Student: The target is a ketosteroid isomerase from Sphingomonadaceae: MKSARELSLASLDAVKSRQRELWLSLFADDAIVEDPVGQSPFDPAGKGHRGHEAIGRFYDMVVAQNTTFEYRIREWYACGNEVASAATFVISNAHATNQQVDLIIIHKANDEGKLTSLRAFWTFPSAD

The starting design is a 63-residue minibinder: DKEEETADEIQELALQYVAKQKGEDPPYFGWKDAAQAFKIFKELFGKYTPAETIKILKNLIAQ

Folding the sequences together gives this model.
Amino acid sequence: MKSARELSLASLDAVKSRQRELWLSLFADDAIVEDPVGQSPFDPAGKGHRGHEAIGRFYDMVVAQNTTFEYRIREWYACGNEVASAATFVISNAHATNQQVDLIIIHKANDEGKLTSLRAFWTFPSAD
Amino acid sequence: DKEEETADEIQELALQYVAKQKGEDPPYFGWKDAAQAFKIFKELFGKYTPAETIKILKNLIAQ
Repeated sequence: MKSARELSLASLDAVKSRQRELWLSLFADDAIVEDPVGQSPFDPAGKGHRGHEAIGRFYDMVVAQNTTFEYRIREWYACGNEVASAATFVISNAHATNQQVDLIIIHKANDEGKLTSLRAFWTFPSAD
Repeated sequence: DKEEETADEIQELALQYVAKQKGEDPPYFGWKDAAQAFKIFKELFGKYTPAETIKILKNLIAQ
């Protein structure tokens, strides 16, 4: 049974390797992804991306644009079926090279070894 | 959720409008472009109904 910590790393590794179906398979059928948490350009309603269809659309909109994705976990703490991680992402795509994001991520797992929640806390860059 | 789907549609239209202003074809958006589109989303969403907002953005894109 994979822990929240193991699932967290598997999720980030699947994003790095751009394996859409592997990434989706880590999530329970009713899981929610919030990245970033709250109303944002990626989640204008601010209600999160719930279920494989919505999570897949998020992947296609955001993750699929990456030409490279690297991550470093600066610090982490696991409690029960949850892990909180302080991380740095370095992301390149058609519009930016080595764009750095510092964030906190909370992953929650269920007893079947699936993620039920992914909440990433970071600030979207300003428009102007 | 119908409200959530409508918000997603409005943001996508705002992204298309921002791309058009820059002479670019979607879906290739930078994060600043996405932020600019979201600013437009918030401004329109506060003034108009969702249906009105969709119509406004479609007209702007068509021009």

How does it sit on the target?

Tutor: Every structure and every effect on binding here is a model's prediction, with no assay behind it. On the binder's first helix, Asp1 and Glu3 form salt bridges with target Lys47, while Ala7 and Gln11 rest against target Pro44. The backbone of binder loop residues 28 to 30 hydrogen-bonds to target His95. On the second helix, Trp31 nestles among target residues including Phe42, Trp122 and Phe124, and Phe38 lies along the target loop from Gln39 to Pro44.

Student: With the start as the running best, does Pro27 to Ile gain or lose affinity?

Tutor: It loses predicted affinity. Either residue only grazes target Gln65, but binder Ala34 loses contact with target Phe124, so the replacement may shift how the binder sits.

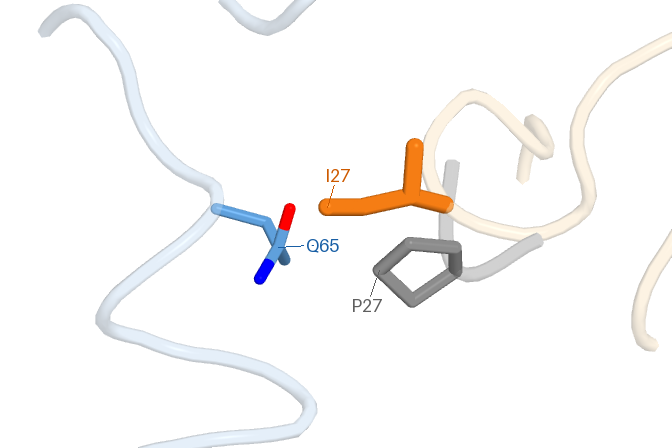
Pro27 to Ile near target Gln65, with the old side chain gray, the new one orange and the target blue. The close-ups each come from a single predicted structure, whose polar contacts are dashed; the text follows the consensus of the predictions, so the two can differ.

Student: Where does Trp31 to Thr land relative to the running best?

Tutor: Far below it in predicted binding, with no reliable pose. Threonine is small and partly polar, so it probably cannot cover the largely hydrophobic target pocket that tryptophan occupies.

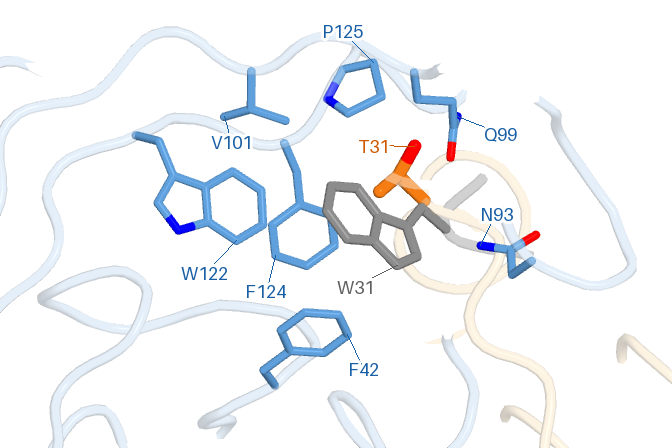
Trp31 to Thr among target Phe42, Trp122 and Phe124.

Student: What is the net effect of Glu24 to Phe?

Tutor: Essentially none is predicted. The loop glutamate only brushes target His95, and phenylalanine finds no lasting partner. Binder Gln11 loses its hydrogen bond to the backbone of target Pro41, at no evident cost.

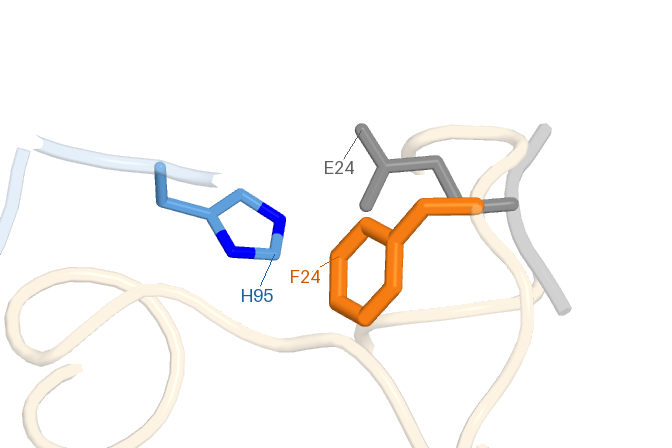
Glu24 to Phe near target His95.

Student: Would the binder bind better or worse after Glu4 to Ala and Trp31 to Leu?

Tutor: Better, by prediction, and this candidate becomes the running best. Position 4 gives up its contact with target Lys47. Leu31 no longer reaches target Ile91 or Val101, but keeps the aromatic partners and Pro125, and its backbone hydrogen-bonds to target Gln99. Leucine plausibly suits that greasy pocket, though neither replacement can take the credit alone.

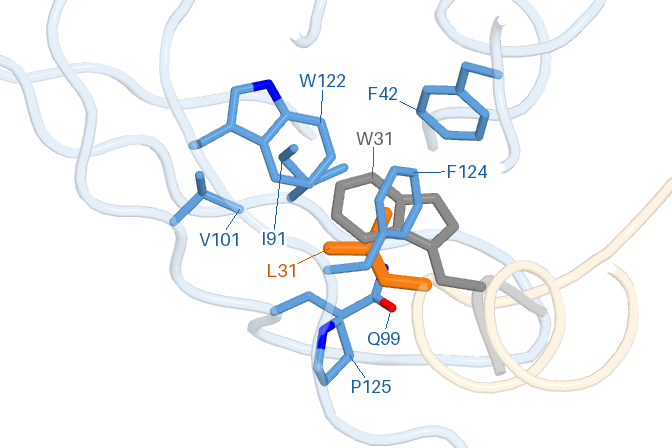
Trp31 to Leu among target Phe42, Gln99, Trp122 and Phe124.

Student: Does Gln36 to Phe make this a better binder?

Tutor: No, it is predicted to be worse. On the second helix, glutamine touches target Ala127 and hydrogen-bonds to its backbone. Phenylalanine keeps the contact but cannot make that bond, which may explain the loss.

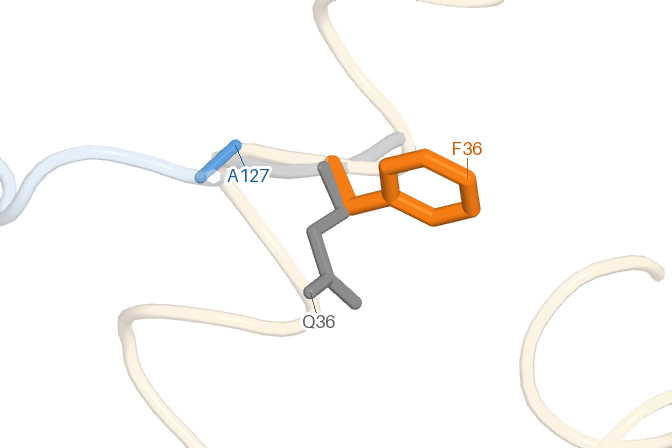
Gln36 to Phe beside target Ala127.

Student: Where does Pro27 to Lys stand against the running best?

Tutor: Ahead in predicted binding, so Lys27 is carried forward. A faint contact with target Gln65 gives way to one with Ala94, and binder Tyr28 stops leaning on target His95. These contacts do not explain the gain.

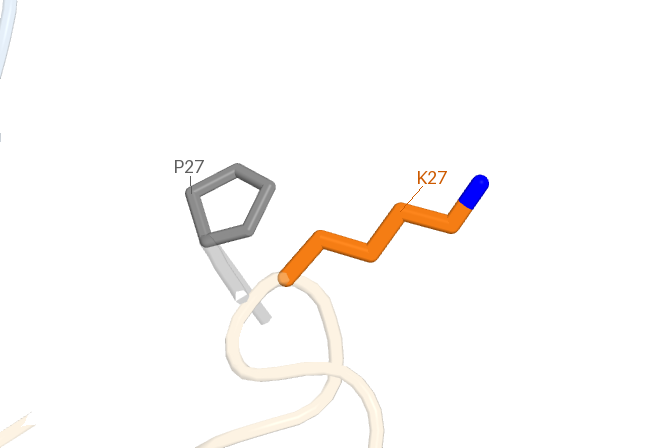
Pro27 to Lys, with the old binder laid onto the new pose.

Student: Do Gln11 to Met and Phe29 to Tyr together gain or lose affinity?

Tutor: They lose a great deal of predicted affinity, and no dependable pose emerges. In the running best, Gln11 rests on target Pro41 and Pro44, while Phe29 skims target His95. Either replacement could be responsible.

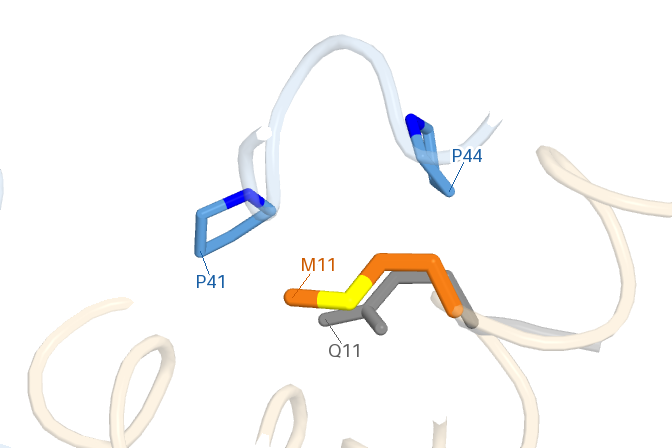
Gln11 to Met near target Pro41 and Pro44, with the candidate laid onto the earlier pose.

Student: Where does Asp1 to Glu land?

Tutor: Far below the running best, as modelled. The terminal aspartate forms a salt bridge with target Lys47, whereas glutamate holds no steady contact. The charge is unchanged, so side-chain length may matter here.

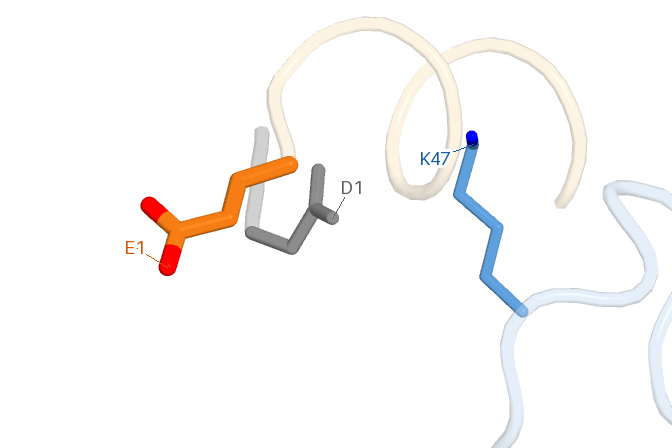
Asp1 to Glu near target Lys47.

Student: What is the net effect of Gln36 to Leu with Phe38 to Leu?

Tutor: A large predicted loss in binding. Leu36 lacks the hydrogen bond to the backbone of target Ala127, and Leu38 falls short of target Gln39. Binder Leu31 also parts from target Phe42, and binder Lys32 loses its hydrogen bond to target Asp128. Several losses may be adding up.

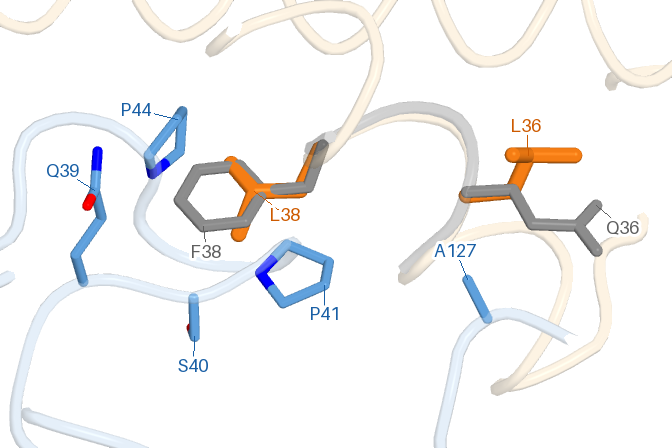
Gln36 to Leu and Phe38 to Leu, with target Gln39, Pro41, Pro44 and Ala127.

Student: Would binding be better or worse after Leu31 to Trp and Gln36 to Leu?

Tutor: Worse, the model suggests. Tryptophan regains target Ile91 and Val101, but the hydrogen bond to target Ala127 goes, as do the polar links from binder Lys32 and Lys39 to target Asp128. The wider packing apparently does not compensate, though the two replacements cannot be judged separately.

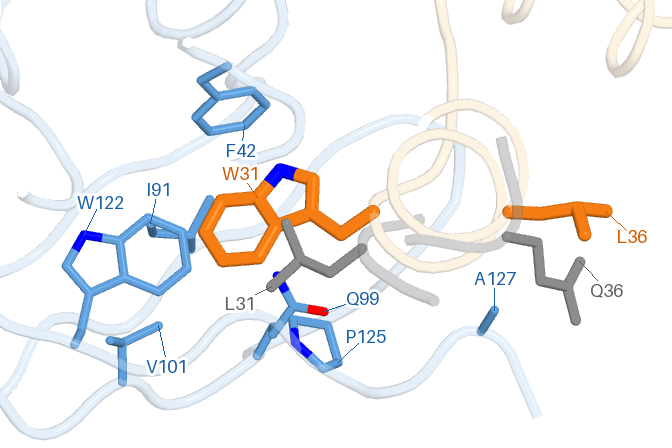
Leu31 to Trp and Gln36 to Leu, with target Ile91, Val101, Trp122 and Ala127.

Student: Does Phe38 to Trp improve the binder?

Tutor: No, predicted binding is about the same, so Phe38 stays. Both rings cover target Gln39, Ser40, Pro41 and Pro44, suggesting that either aromatic face suits this loop. Binder Glu3 and Ala7 lose target contacts with little net effect.

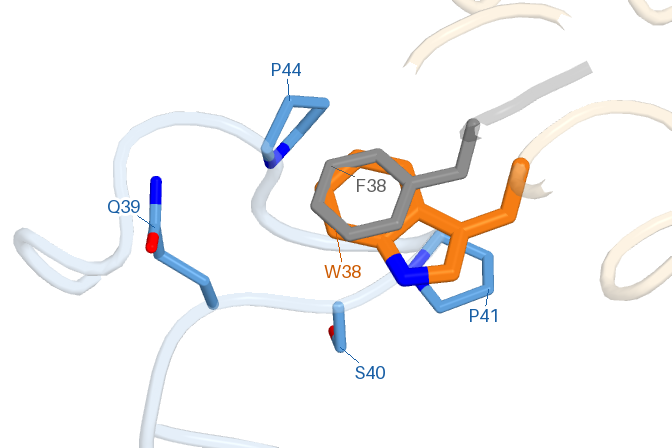
Phe38 to Trp against target Gln39, Ser40, Pro41 and Pro44.

Student: Where does a candidate with Ala35 to Glu and Phe38 to Ser stand?

Tutor: Far behind in predicted binding, and its placement is uncertain. Serine removes the ring that covers the target loop. Ala35 touches target Ala127, so a glutamate there might be crowded, or repelled by target Asp128. Both causes are plausible.

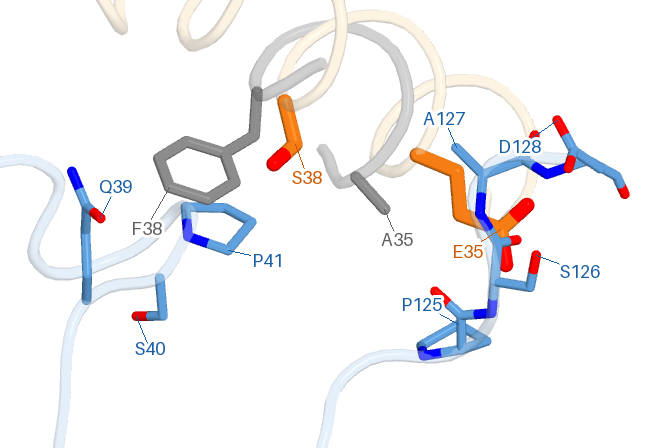
Ala35 to Glu and Phe38 to Ser near target Pro41, Ala127 and Asp128, with the candidate laid onto the earlier pose.

Student: Does Leu31 to Arg gain or lose affinity?

Tutor: Computed affinity falls sharply. Arginine still touches target Trp122, Phe124 and Pro125 but loses Phe42. Placing a charge in this hydrophobic pocket is probably costly, because it must shed water.

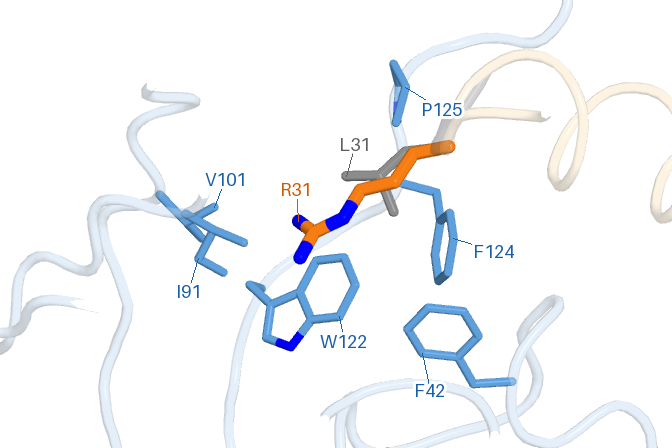
Leu31 to Arg among target Phe42, Trp122, Phe124 and Pro125.

Student: Where does Lys27 to Trp with Ala34 to Val land?

Tutor: Far below the running best in the prediction, without a trustworthy pose. Ala34 sits against target Pro41, where branched valine may not fit, while Lys27 hardly reaches the target. Still, a bulky tryptophan in the loop could also contribute.

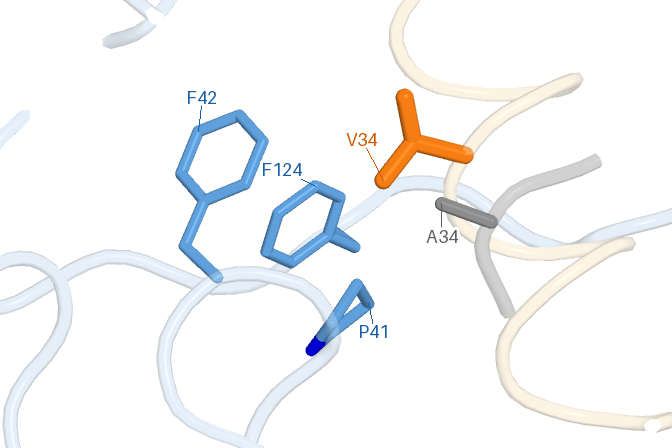
Ala34 to Val near target Pro41, Phe42 and Phe124.

Student: What is the net effect of Phe41 to Asn?

Tutor: Little or none is expected, and the running best stands. Binder Phe41 rests on target Pro44, which asparagine only grazes, so this second-helix contact seems to add little.

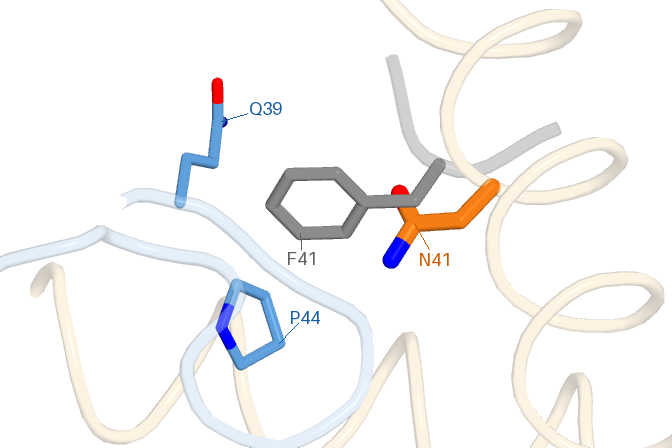
Binder Phe41 to Asn near target Gln39 and Pro44.

Student: Would binding be better or worse after Tyr28 to Thr?

Tutor: Neither, it is predicted to be similar, and Tyr28 stays. Threonine gives up packing against target Ala94 but still hydrogen-bonds to His95. Binder Phe29 gains contacts with target Met61 and His95, which may compensate.

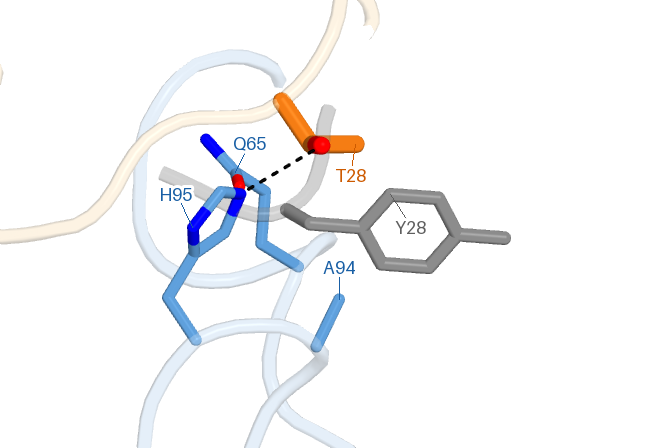
Tyr28 to Thr near target Gln65, Ala94 and His95, with the old binder laid onto the new pose.

Student: Do Glu3 to Trp and Phe29 to Tyr make a better binder?

Tutor: No, a worse one by prediction. Position 3 trades its salt bridge with target Lys47 for contact with target Ala45, while Tyr29 hydrogen-bonds to the backbone of target Met61. Either the lost charge pair or the cost of accommodating a hydroxyl could be responsible.

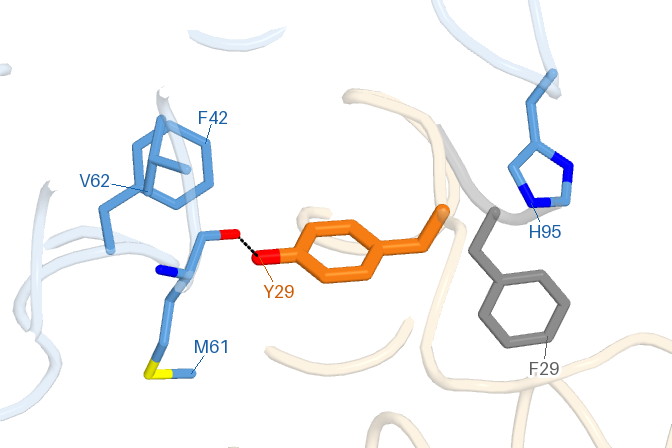
Phe29 to Tyr near target Phe42, Met61 and His95.

Student: Where does Gln11 to Tyr with Lys32 to Tyr stand?

Tutor: Far behind in modelled binding, with no settled pose. Gln11 lies against target Pro41 and Pro44, and Lys32 hydrogen-bonds to the backbone of target Asp128. A bulky ring might disrupt either site.

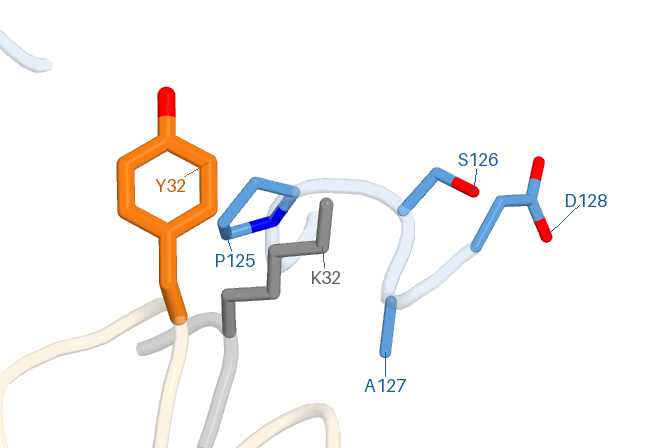
Lys32 to Tyr near target Pro125, Ser126, Ala127 and Asp128.

Student: Does Gly30 to Ser gain or lose affinity?

Tutor: It gains predicted affinity and becomes the running best. Glycine's backbone hydrogen bond to target His95 gives way to light contacts with target Ala96 and Gln99. Binder Ala34 leaves target Pro41, but binder Gln11 gains a hydrogen bond to that proline's backbone, and binder Tyr28 and Phe29 settle against target His95 and Met61, respectively. Serine is less flexible than glycine and may steady the loop.

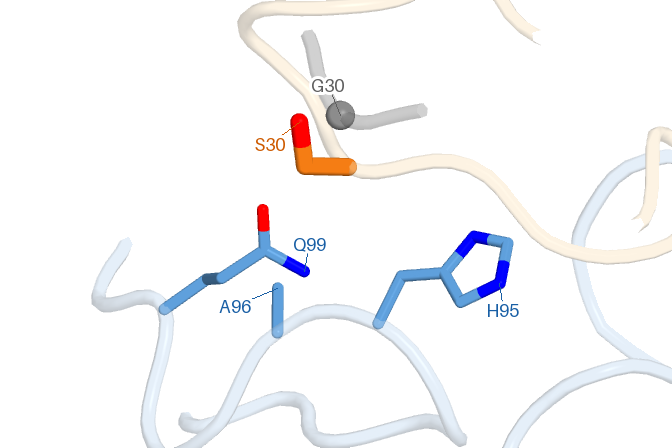
Gly30 to Ser near target His95, Ala96 and Gln99.

Student: Which design is best overall?

Tutor: The one carrying Glu4 to Ala, Pro27 to Lys, Gly30 to Ser and Trp31 to Leu. It has a confidently modelled interface and is predicted to bind far better than the start.

Its sequence is: DKEAETADEIQELALQYVAKQKGEDPKYFSLKDAAQAFKIFKELFGKYTPAETIKILKNLIAQ

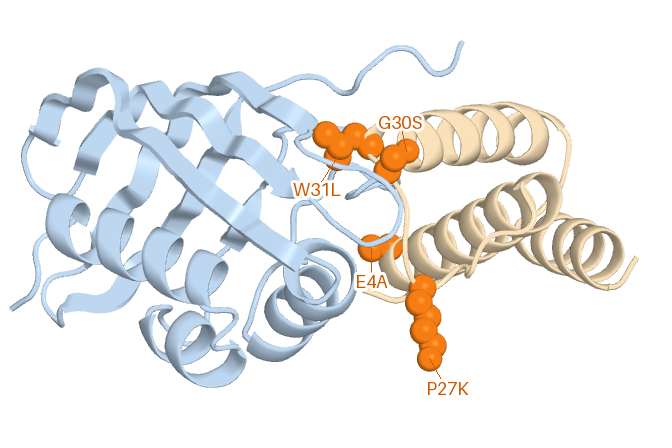
The final complex, with the target pale blue, the binder pale orange and the side chains that differ from the start as orange spheres.

Student: What does this target want from a binder?

Tutor: The predictions favor two hydrophobic anchors: leucine at binder position 31, against target Phe42, Trp122 and Phe124, and an aromatic ring at 38, over target Pro41 and Pro44. Around them, they favor polar links from binder Asp1 to target Lys47, binder Gln36 to target Ala127, and binder Lys32 and Lys39 to target Asp128. In the binder's loop they prefer Lys27 and Ser30, while positions 24, 28 and 41 each tolerate the replacement tried.

They argue against threonine or arginine at 31, glutamate at 1, isoleucine at 27 and phenylalanine at 36. Shrinking binder Phe38, enlarging Ala34 or Ala35, and replacing Gln11 or Phe29 also look risky, though that evidence comes only from paired replacements.